Minibinder design against an Asterias lectin-like protein

A helical glutamine sat at the middle of the binding site on the target, the alpha-N-acetylgalactosamine-specific lectin-like protein from Asterias. An 81-residue minibinder was altered a few swaps at a time, and each trial was compared with the incumbent, the best design up to that point. Every structure, and every gain, loss or tie, was a computed estimate rather than a measurement.

Target sequence: MYENPSCPESWHYWGNSCYMITETTFTWADAKDECRNLGGVLGVPSSDQENEFILQLVKHKEPVWLDCNDQEVEGNWKCREGNVEVAYRNWYSTEPNNQEGDEDCAALNKGLGNENQWHDGSCSREERALCKMADRPLLHV

Starting binder: MVEKIIKKIEDFLKKKGNEKLIEIWRKNRDEFIEILEKNRGSSSKAPMMILKLRNEFYDNIEDDKDLDKLFDEVLKENQKQ

Here is the predicted structure of the unmutated complex.
């Protein structure tokens, strides 16, 4: 029995989880699928500390998808890590504003005018995905 | 060990000879060392400082695989604490 502190290659360890940002871009729905195909879930921060870590994990000024949307009921945002609802929010002060009428998905915008906070956007945009594995590789039993 | 991390960074900078990176390091070196020393064994604060330095390097040069490898090694070394 052993504890292995390694994350998969290209994933980054923080706070007992592993994180990665995809090389390519996806629509929001495809981003969810891609993270699951890689063995994780589309991520969403649950604290200021996790949000700040994710901001630093992003290498360049670019948005990344988070697992938050209001597609079921306009204005009623749901954020999930896998199947677990997450209450933390970090909207830029005027967001979500749904300016284009179809901005139902959330992205973290590093250095793009939203002061490194969340912005709503069209779910059909292609952005990089933040993927998270909720569990470290653990014991072989 | 903070000393081992500093040596990795400084050896890389000497080998690369890139003046922009050397200047970034000079500007941040004292704060970097202080934060890593104060936060030995932390799974959060030390990694954050390491990533902040990495990002300042990337803000000033294009992507570089040797730079990626450096910071991957530095992050792994910090985890051994």
């Amino acid at each position: 029995m052993y504890e292995n502190p390694s994350c998969p290659e290209s994933w980054h360890y923080w706070g007992n989880s592993c994180y990665m940002i995809t090389e390519t871009t996806f629509t929001w729905a495809d981003a969810k699928d891609e993270c699951r195909n890689l063995g994780g879930v589309l991520g969403v921060p649950s604290s200021d500390q996790e949000n700040e870590f994710i901001l630093q994990l992003v290498k360049h000024k670019e948005p990344v998808w988070l697992d938050c949307n209001d597609q079921e009921v306009e204005g009623n945002w749901k954020c999930r890590e896998g199947n677990v609802e997450v209450a933390y929010r970090n909207w830029y002060s005027t967001e979500p504003n749904n300016q284009e009428g179809d901005e139902d998905c959330a992205a973290l915008n590093k250095g793009l005018g939203n002061e490194n906070q969340w912005h709503d956007g069209s779910c059909s945009r292609e952005e990089r995905a933040l993927c998270k594995m909720a569990d470290r590789p653990l014991l072989h039993v | 060990m903070v000393e081992k991390i500093i040596k990795k960074i400084e050896d890389f900078l000497k080998k690369k000879g890139n003046e922009k990176l050397i200047e970034i390091w000079r500007k941040n070196r004292d704060e970097f060392i202080e934060i890593l020393e104060k936060n030995r064994g932390s799974s959060s604060k030390a990694p954050m400082m390491i990533l902040k330095l990495r990002n300042e390097f990337y803000d000033n040069i294009e992507d570089d695989k040797d730079l990626d490898k450096l910071f991957d090694e530095v992050l792994k070394e910090n985890q051994k604490q």

At the start, the binder's third helix lay against that glutamine, target Gln56, and the neighboring Phe53. Its fourth helix reached target Tyr13, on a strand, and Lys59, in a loop.

Trial 1 made the binder swaps Pro47→Gly/Leu51→Met/Arg54→Trp/Asn55→Ser in the third helix. Pro47 had no lasting contact, Leu51 rested on target Phe53 and Gln56, Arg54 hydrogen-bonded to the target backbone at Gln56 and Leu57, and Asn55 bonded to Gln56. The variant ranked worse. It could not be placed reliably, perhaps because tryptophan and serine lacked the reach to reproduce those bonds.

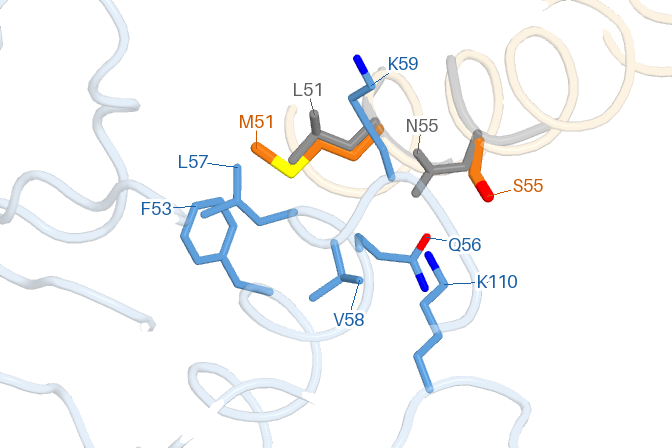
Leu51→Met/Asn55→Ser on the earlier pose near target Phe53 and Gln56, with old side chains gray, new ones orange and target residues blue. Each close-up shows one of several predicted models, with close polar atoms joined by dashes; the discussion ignores those that don't recur across predictions.

Trial 2 tested Asp63→Leu/Asp68→Thr/Asp72→Ile/Gln79→Thr. On the target, Asp63 had hydrogen-bonded to His60, Asp68 had formed a salt bridge with Lys59, Asp72 had grazed His12 and Gln79 had leaned on Tyr13. Predicted affinity fell. No dependable pose emerged, and the loss of acids facing the target's lysine and histidine was a plausible cause.

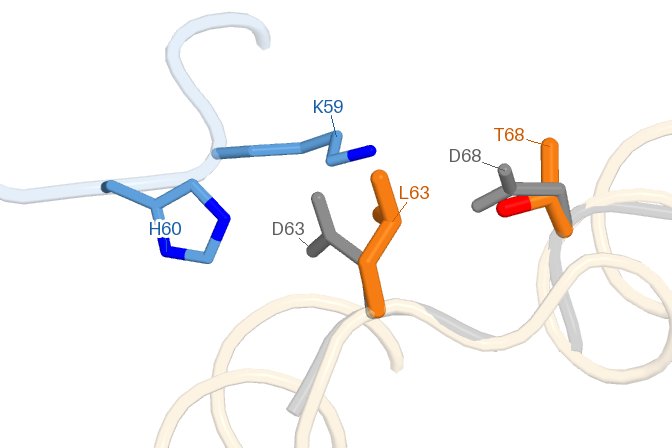
Asp63→Leu/Asp68→Thr on the earlier pose, beside target Lys59 and His60.

In trial 3, Met48→His/Arg54→Tyr/Asn55→Leu replaced a methionine lying on target Glu52, Phe53 and Gln56, along with both hydrogen-bonding residues of the third helix. This ranked worse, and its placement was uncertain. Leucine's side chain could not hydrogen-bond, and histidine may have suited the phenylalanine less than flexible, nonpolar methionine.

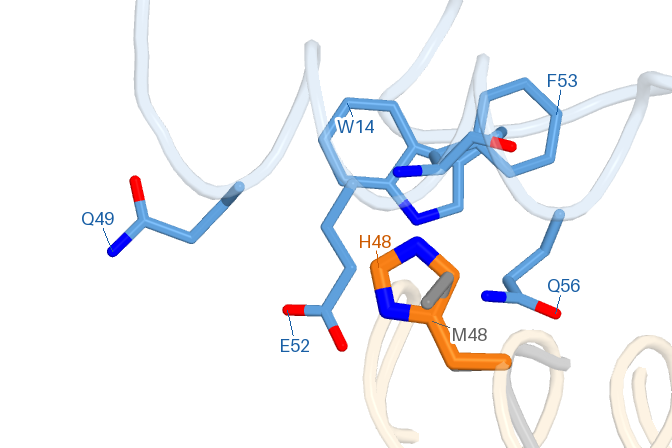
Met48→His on the earlier pose, near target Glu52, Phe53 and Gln56.

Trial 4 introduced Ser42→Lys/Leu75→Tyr/Lys76→Arg. Loop residue Ser42 and fourth-helix Lys76 had no regular partners, while Leu75 only brushed target His12. Predicted affinity rose sharply, and the variant became the incumbent. Tyr75 lay against target His12 and Tyr13 and hydrogen-bonded to the Tyr13 backbone, Arg76 grazed target Glu9, and Lys42 made no lasting contact. The tyrosine, offering both a ring and a hydroxyl to the strand, was the likeliest contributor, though it was not tested alone.

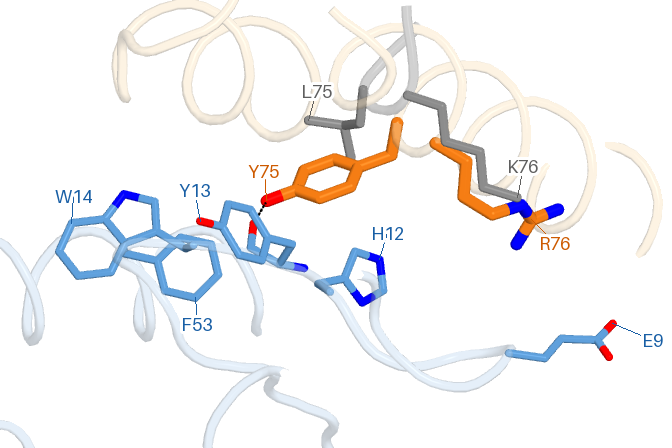
Leu75→Tyr/Lys76→Arg beside target Glu9, His12 and Tyr13.

Trial 5, Pro47→Val/Asn60→Leu, changed two third-helix residues with no steady hold on the target. It ranked better and was carried forward. Val47 lightly touched target Tyr13 and Phe53, while Leu60 made no regular contact. Binder Lys42 now lay on target Tyr13 and formed a salt bridge with Asp135, and binder Ser44 bonded to the target's Gly15 backbone. Binder Asp63 lost its bond and Tyr75 its packing on target Tyr13. Removing the proline may have let the start of the helix settle closer.

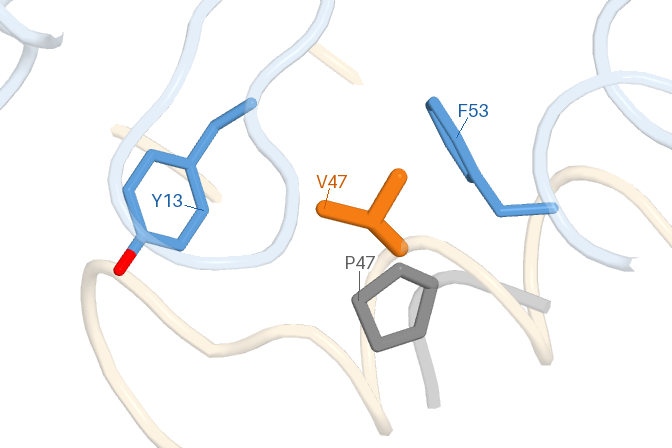
Pro47→Val near target Tyr13 and Phe53.

Trial 6 tried Asp30→Pro/Asn39→Gly, in the second helix and the following loop, both clear of the target. Predicted affinity was about unchanged, and the incumbent stayed. The replacements also stayed out of the interface, which probably explained the tie.

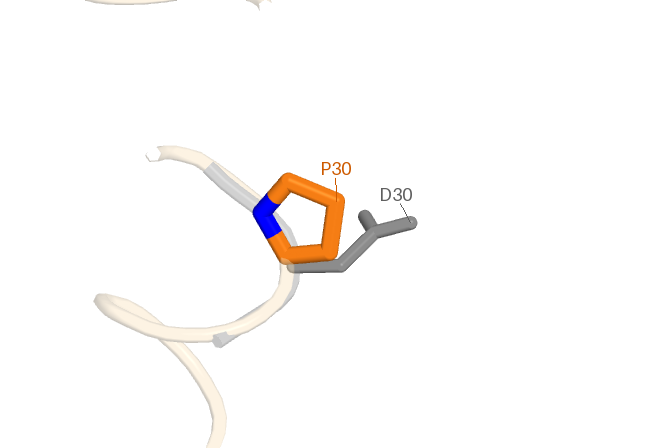
Asp30→Pro, with no target residue close enough to draw.

Trial 7 combined Lys4→Glu/Lys42→Arg/Ser43→Asp/Leu60→Tyr. Lys42 had engaged target Tyr13 and Asp135, Ser43 had skimmed Tyr13, and the other two had no partners. The result ranked far worse. Arg42 lay on and hydrogen-bonded to target Tyr13 but formed no salt bridge, the other new residues had no steady contacts, and binder Lys52 left target Gln56. An acid at 43 may have competed with target Asp135 for the arginine.

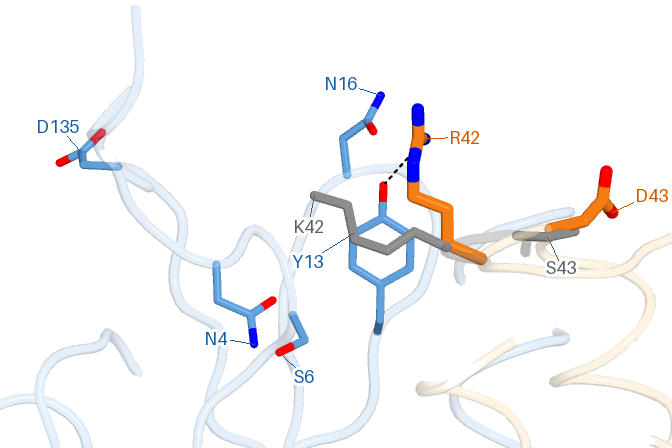
Lys42→Arg/Ser43→Asp near target Tyr13 and Asp135.

Trial 8, Lys42→Ser/Tyr75→Leu/Arg76→Lys/Gln79→Arg, restored three starting residues and replaced a glutamine that grazed target Tyr13. Lys42 had held target Tyr13 and Asp135, Tyr75 had held His12 and the Tyr13 backbone, and Arg76 had no steady partner. Predicted affinity fell. Arg79 bonded to the target backbone at Cys7 and Pro8, and Leu75 still lay on His12, but Ser42 and Lys76 made only glancing contacts and binder Met48 left target Trp14. The new bonds apparently did not repay the lost ones.

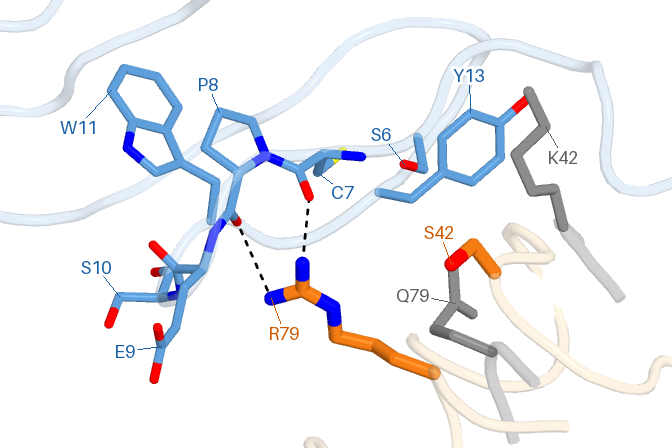
Lys42→Ser/Gln79→Arg near target Cys7, Pro8 and Tyr13.

Trial 9 made Lys42→Arg/Glu56→Ser/Phe71→Trp/Asn78→Tyr. Of the old residues, only Lys42 had regularly touched the target, at Tyr13 and Asp135. The variant ranked better and took over as incumbent. Arg42 kept those contacts and also lay against Asp135, while the other new residues stayed off the target. Binder Arg76 settled onto target Glu9, and Gln79 bonded to the target's Cys7 backbone. Arginine's broad, flat tip may have fitted well, but it had also been present in trial 7, so the remote swaps could have mattered too.

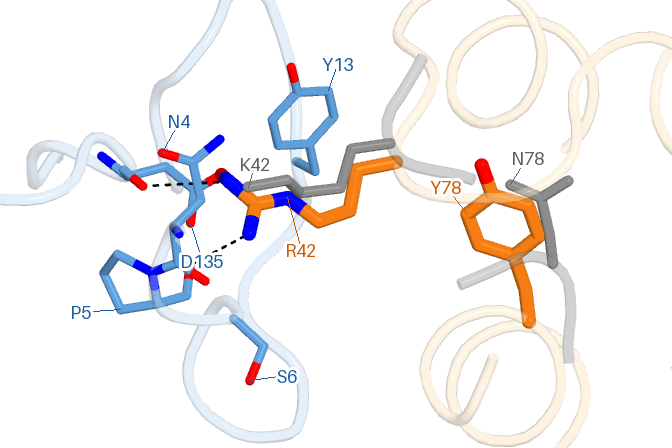
Lys42→Arg/Asn78→Tyr with target Tyr13 and Asp135.

Trial 10 tested Leu51→Ala/Arg54→Ser/Asp68→Glu/Gln79→Phe. Leu51 had covered target Phe53, Gln56 and Leu57, Arg54 had bonded to the backbone there, and Asp68 had paired with target Lys59. Gln79 had bonded to the target backbone at Cys7, Pro8, Ser10 and Trp11. Predicted affinity fell steeply, and no trustworthy pose remained. Alanine and serine were probably too short, and phenylalanine had no polar group to offer the loop.

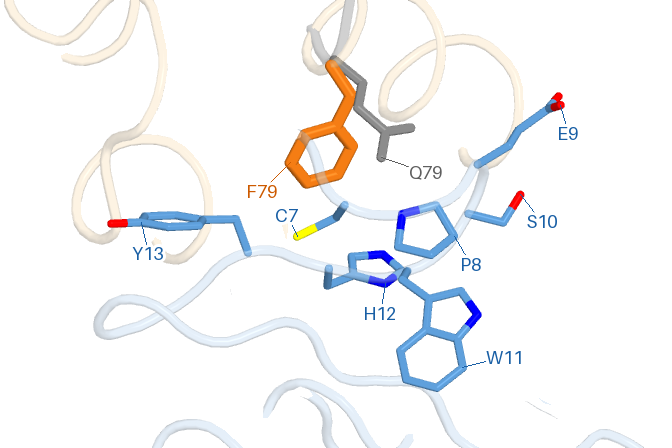
Gln79→Phe on the earlier pose, beside target Cys7, Pro8, Ser10 and Trp11.

In trial 11, Ser44→Leu/Arg76→Gln replaced a serine that sat on target Trp14 and bonded to the Gly15 backbone, and an arginine salt-bridged to target Glu9. It ranked far worse. Leu44 kept the packing without the bond, and Gln76 only skimmed target Glu9 and Ser10. Binder Val47, Met48 and Gln79 also lost contacts, suggesting that the missing polar links, or leucine's bulk, loosened a wider area.

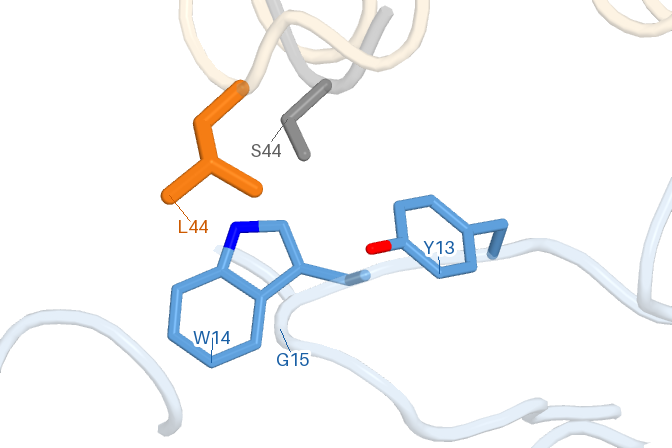
Ser44→Leu beside target Trp14 and Gly15.

Trial 12 applied Ser43→Pro/Ser44→Thr/Leu51→Ile/Arg54→Phe. The serines had touched the target from Tyr13 to Gly15, while Leu51 and Arg54 had held the region around target Gln56. A large fall in predicted affinity followed. The pose was undetermined, possibly because phenylalanine could not replace arginine's bonds, although the branched threonine and isoleucine may also have fitted poorly.

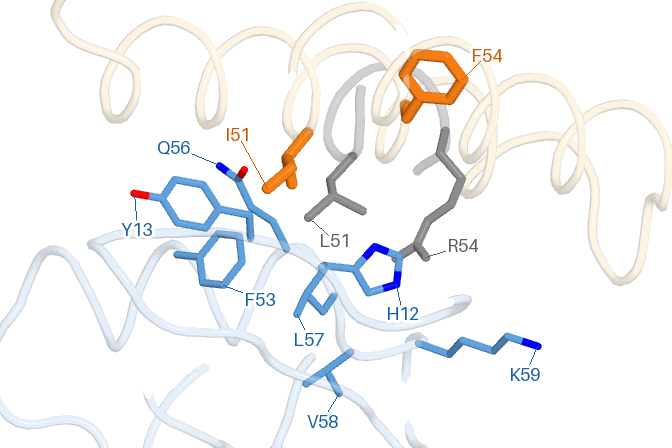
Leu51→Ile/Arg54→Phe on the earlier pose, near target Phe53, Gln56 and Leu57.

Trial 13, Arg42→Met/Lys52→Asp, changed the partner of target Tyr13 and Asp135 and a lysine resting on target Gln56. The design ranked worse. It adopted a different pose, with Met42 brushing target Arg36 through Gly39, and Asp52 lying on target Tyr2, Pro5 and Leu139 and pairing with Arg136. The altered charges may have favored this other surface.

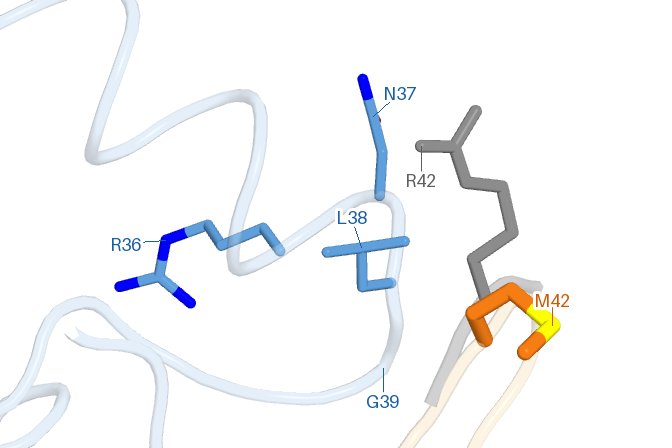
Arg42→Met near target Arg36 through Gly39, with the old binder laid onto the new pose.

Trial 14 made Arg42→Leu/Ser43→Asp in the loop that met target Tyr13 and Asp135. Predicted affinity fell a long way. The binder shifted, putting Leu42 on target Tyr13 and Leu138, while Asp43 took over binder Ser44's contacts with target Trp14 and Gly15. Binder Val47 left target Tyr13, and Met48 gained target Glu52. As in trial 7, aspartate at 43 was a suspect, perhaps here for pulling the loop out of register.

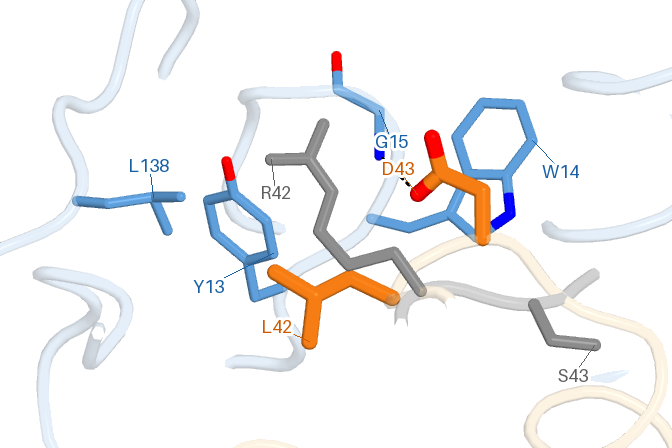
Arg42→Leu/Ser43→Asp near target Tyr13, Trp14 and Gly15, with the old binder laid onto the new pose.

Trial 15 tried Arg42→Gln/Lys52→Arg/Tyr75→Lys, whose old residues had touched target Tyr13 and Asp135, Gln56, and His12 and the Tyr13 backbone, respectively. It ranked far worse. Gln42 lay on target Asn4, Ser6 and Tyr13, and Arg52 stayed on Gln56. Lys75 still touched target His12 but bonded to the backbone at Glu9 and Trp11 instead, and binder Gln79 lost its bond to target Cys7. A flexible lysine probably braced the strand less well than a ring.

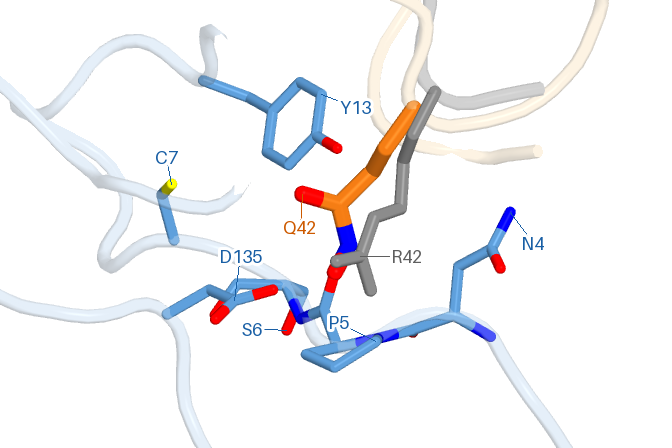
Arg42→Gln near target Asn4, Ser6, Tyr13 and Asp135.

Trial 16 used Lys52→Arg/Arg54→Val/Tyr58→Ile. Lys52 had rested on target Gln56, Arg54 had bonded to the nearby backbone, and Tyr58 had covered target Lys59 and His60. Predicted affinity fell heavily. No reliable placement was found, as with every earlier replacement of Arg54, which pointed to its backbone bonds as an anchor.

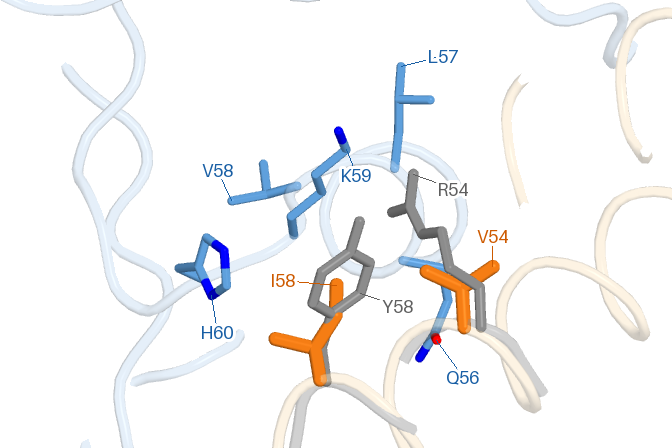
Arg54→Val/Tyr58→Ile on the earlier pose, beside target Gln56 through His60.

Trial 17, Arg42→His/Tyr58→Arg, replaced the residues lying on target Tyr13 and Asp135 and on target Lys59 and His60. The ranking was about level, so the incumbent remained. His42 lay on target Pro5, Ser6 and Tyr13 and bonded to the backbone of the first two, while Arg58 lay on target Lys59 and bonded to its backbone. These bonds seemingly offset the lost salt bridge and His60 contact.

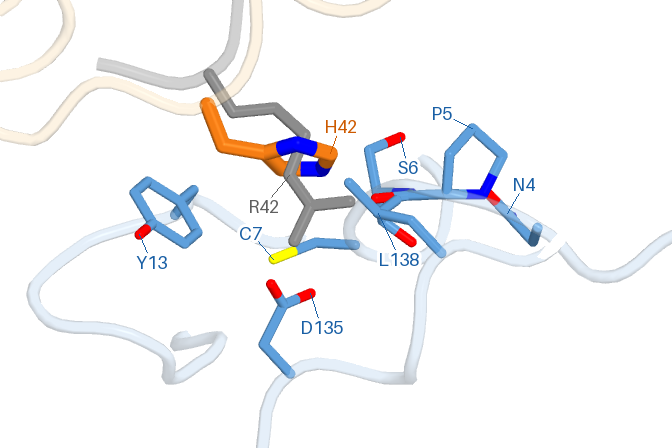
Arg42→His near target Pro5, Ser6, Tyr13 and Asp135.

Trial 18 made Leu51→His/Lys52→Pro/Asn55→Glu/Tyr75→Lys. The first three old residues had surrounded target Gln56, and Tyr75 had held the strand at target His12 and Tyr13. The variant ranked far worse and had no credible pose. Proline probably disturbed the helix, while histidine brought polarity to a largely nonpolar patch.

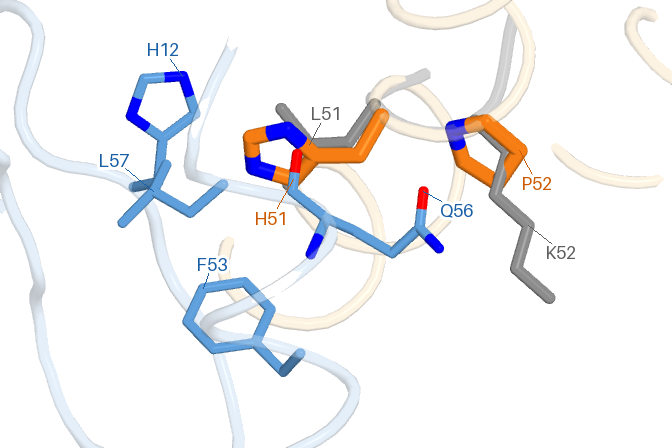
Leu51→His/Lys52→Pro on the earlier pose, near target Phe53, Gln56 and Leu57.

The best design was that of trial 9, which ranked far better than the start and had a confidently predicted interface. It carried Ser42→Arg/Pro47→Val/Glu56→Ser/Asn60→Leu/Phe71→Trp/Leu75→Tyr/Lys76→Arg/Asn78→Tyr.

Final binder: MVEKIIKKIEDFLKKKGNEKLIEIWRKNRDEFIEILEKNRGRSSKAVMMILKLRNSFYDLIEDDKDLDKLWDEVYREYQKQ

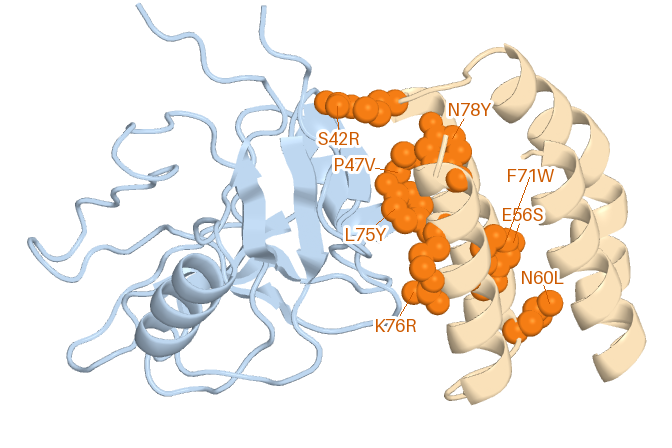
The final complex, with the target pale blue, the binder pale orange and side chains that differ from the start as orange spheres.

The predictions favored keeping the binder's third-helix core: nonpolar Met48 and Leu51 over target Phe53, and Arg54 and Asn55 hydrogen-bonding around target Gln56. Beside it they favored Asp68 opposite target Lys59, with tyrosine, or possibly arginine, at 58. Along the target's strand and early loop they favored a small hydroxyl-bearing residue at binder position 44, valine at 47, tyrosine at 75, arginine at 76 facing target Glu9, and glutamine at 79 for the backbone. Position 42 did best with a basic side chain between target Tyr13 and Asp135, though histidine with backbone bonds tied when accompanied by Arg58.

The choices to avoid, by these predictions, were replacing binder Leu51, Arg54 or Asn55, an acid at 43, lysine at 75, a nonpolar residue at 42, and acid or proline at 52. All trials combined several swaps, so each of these preferences remained an inference.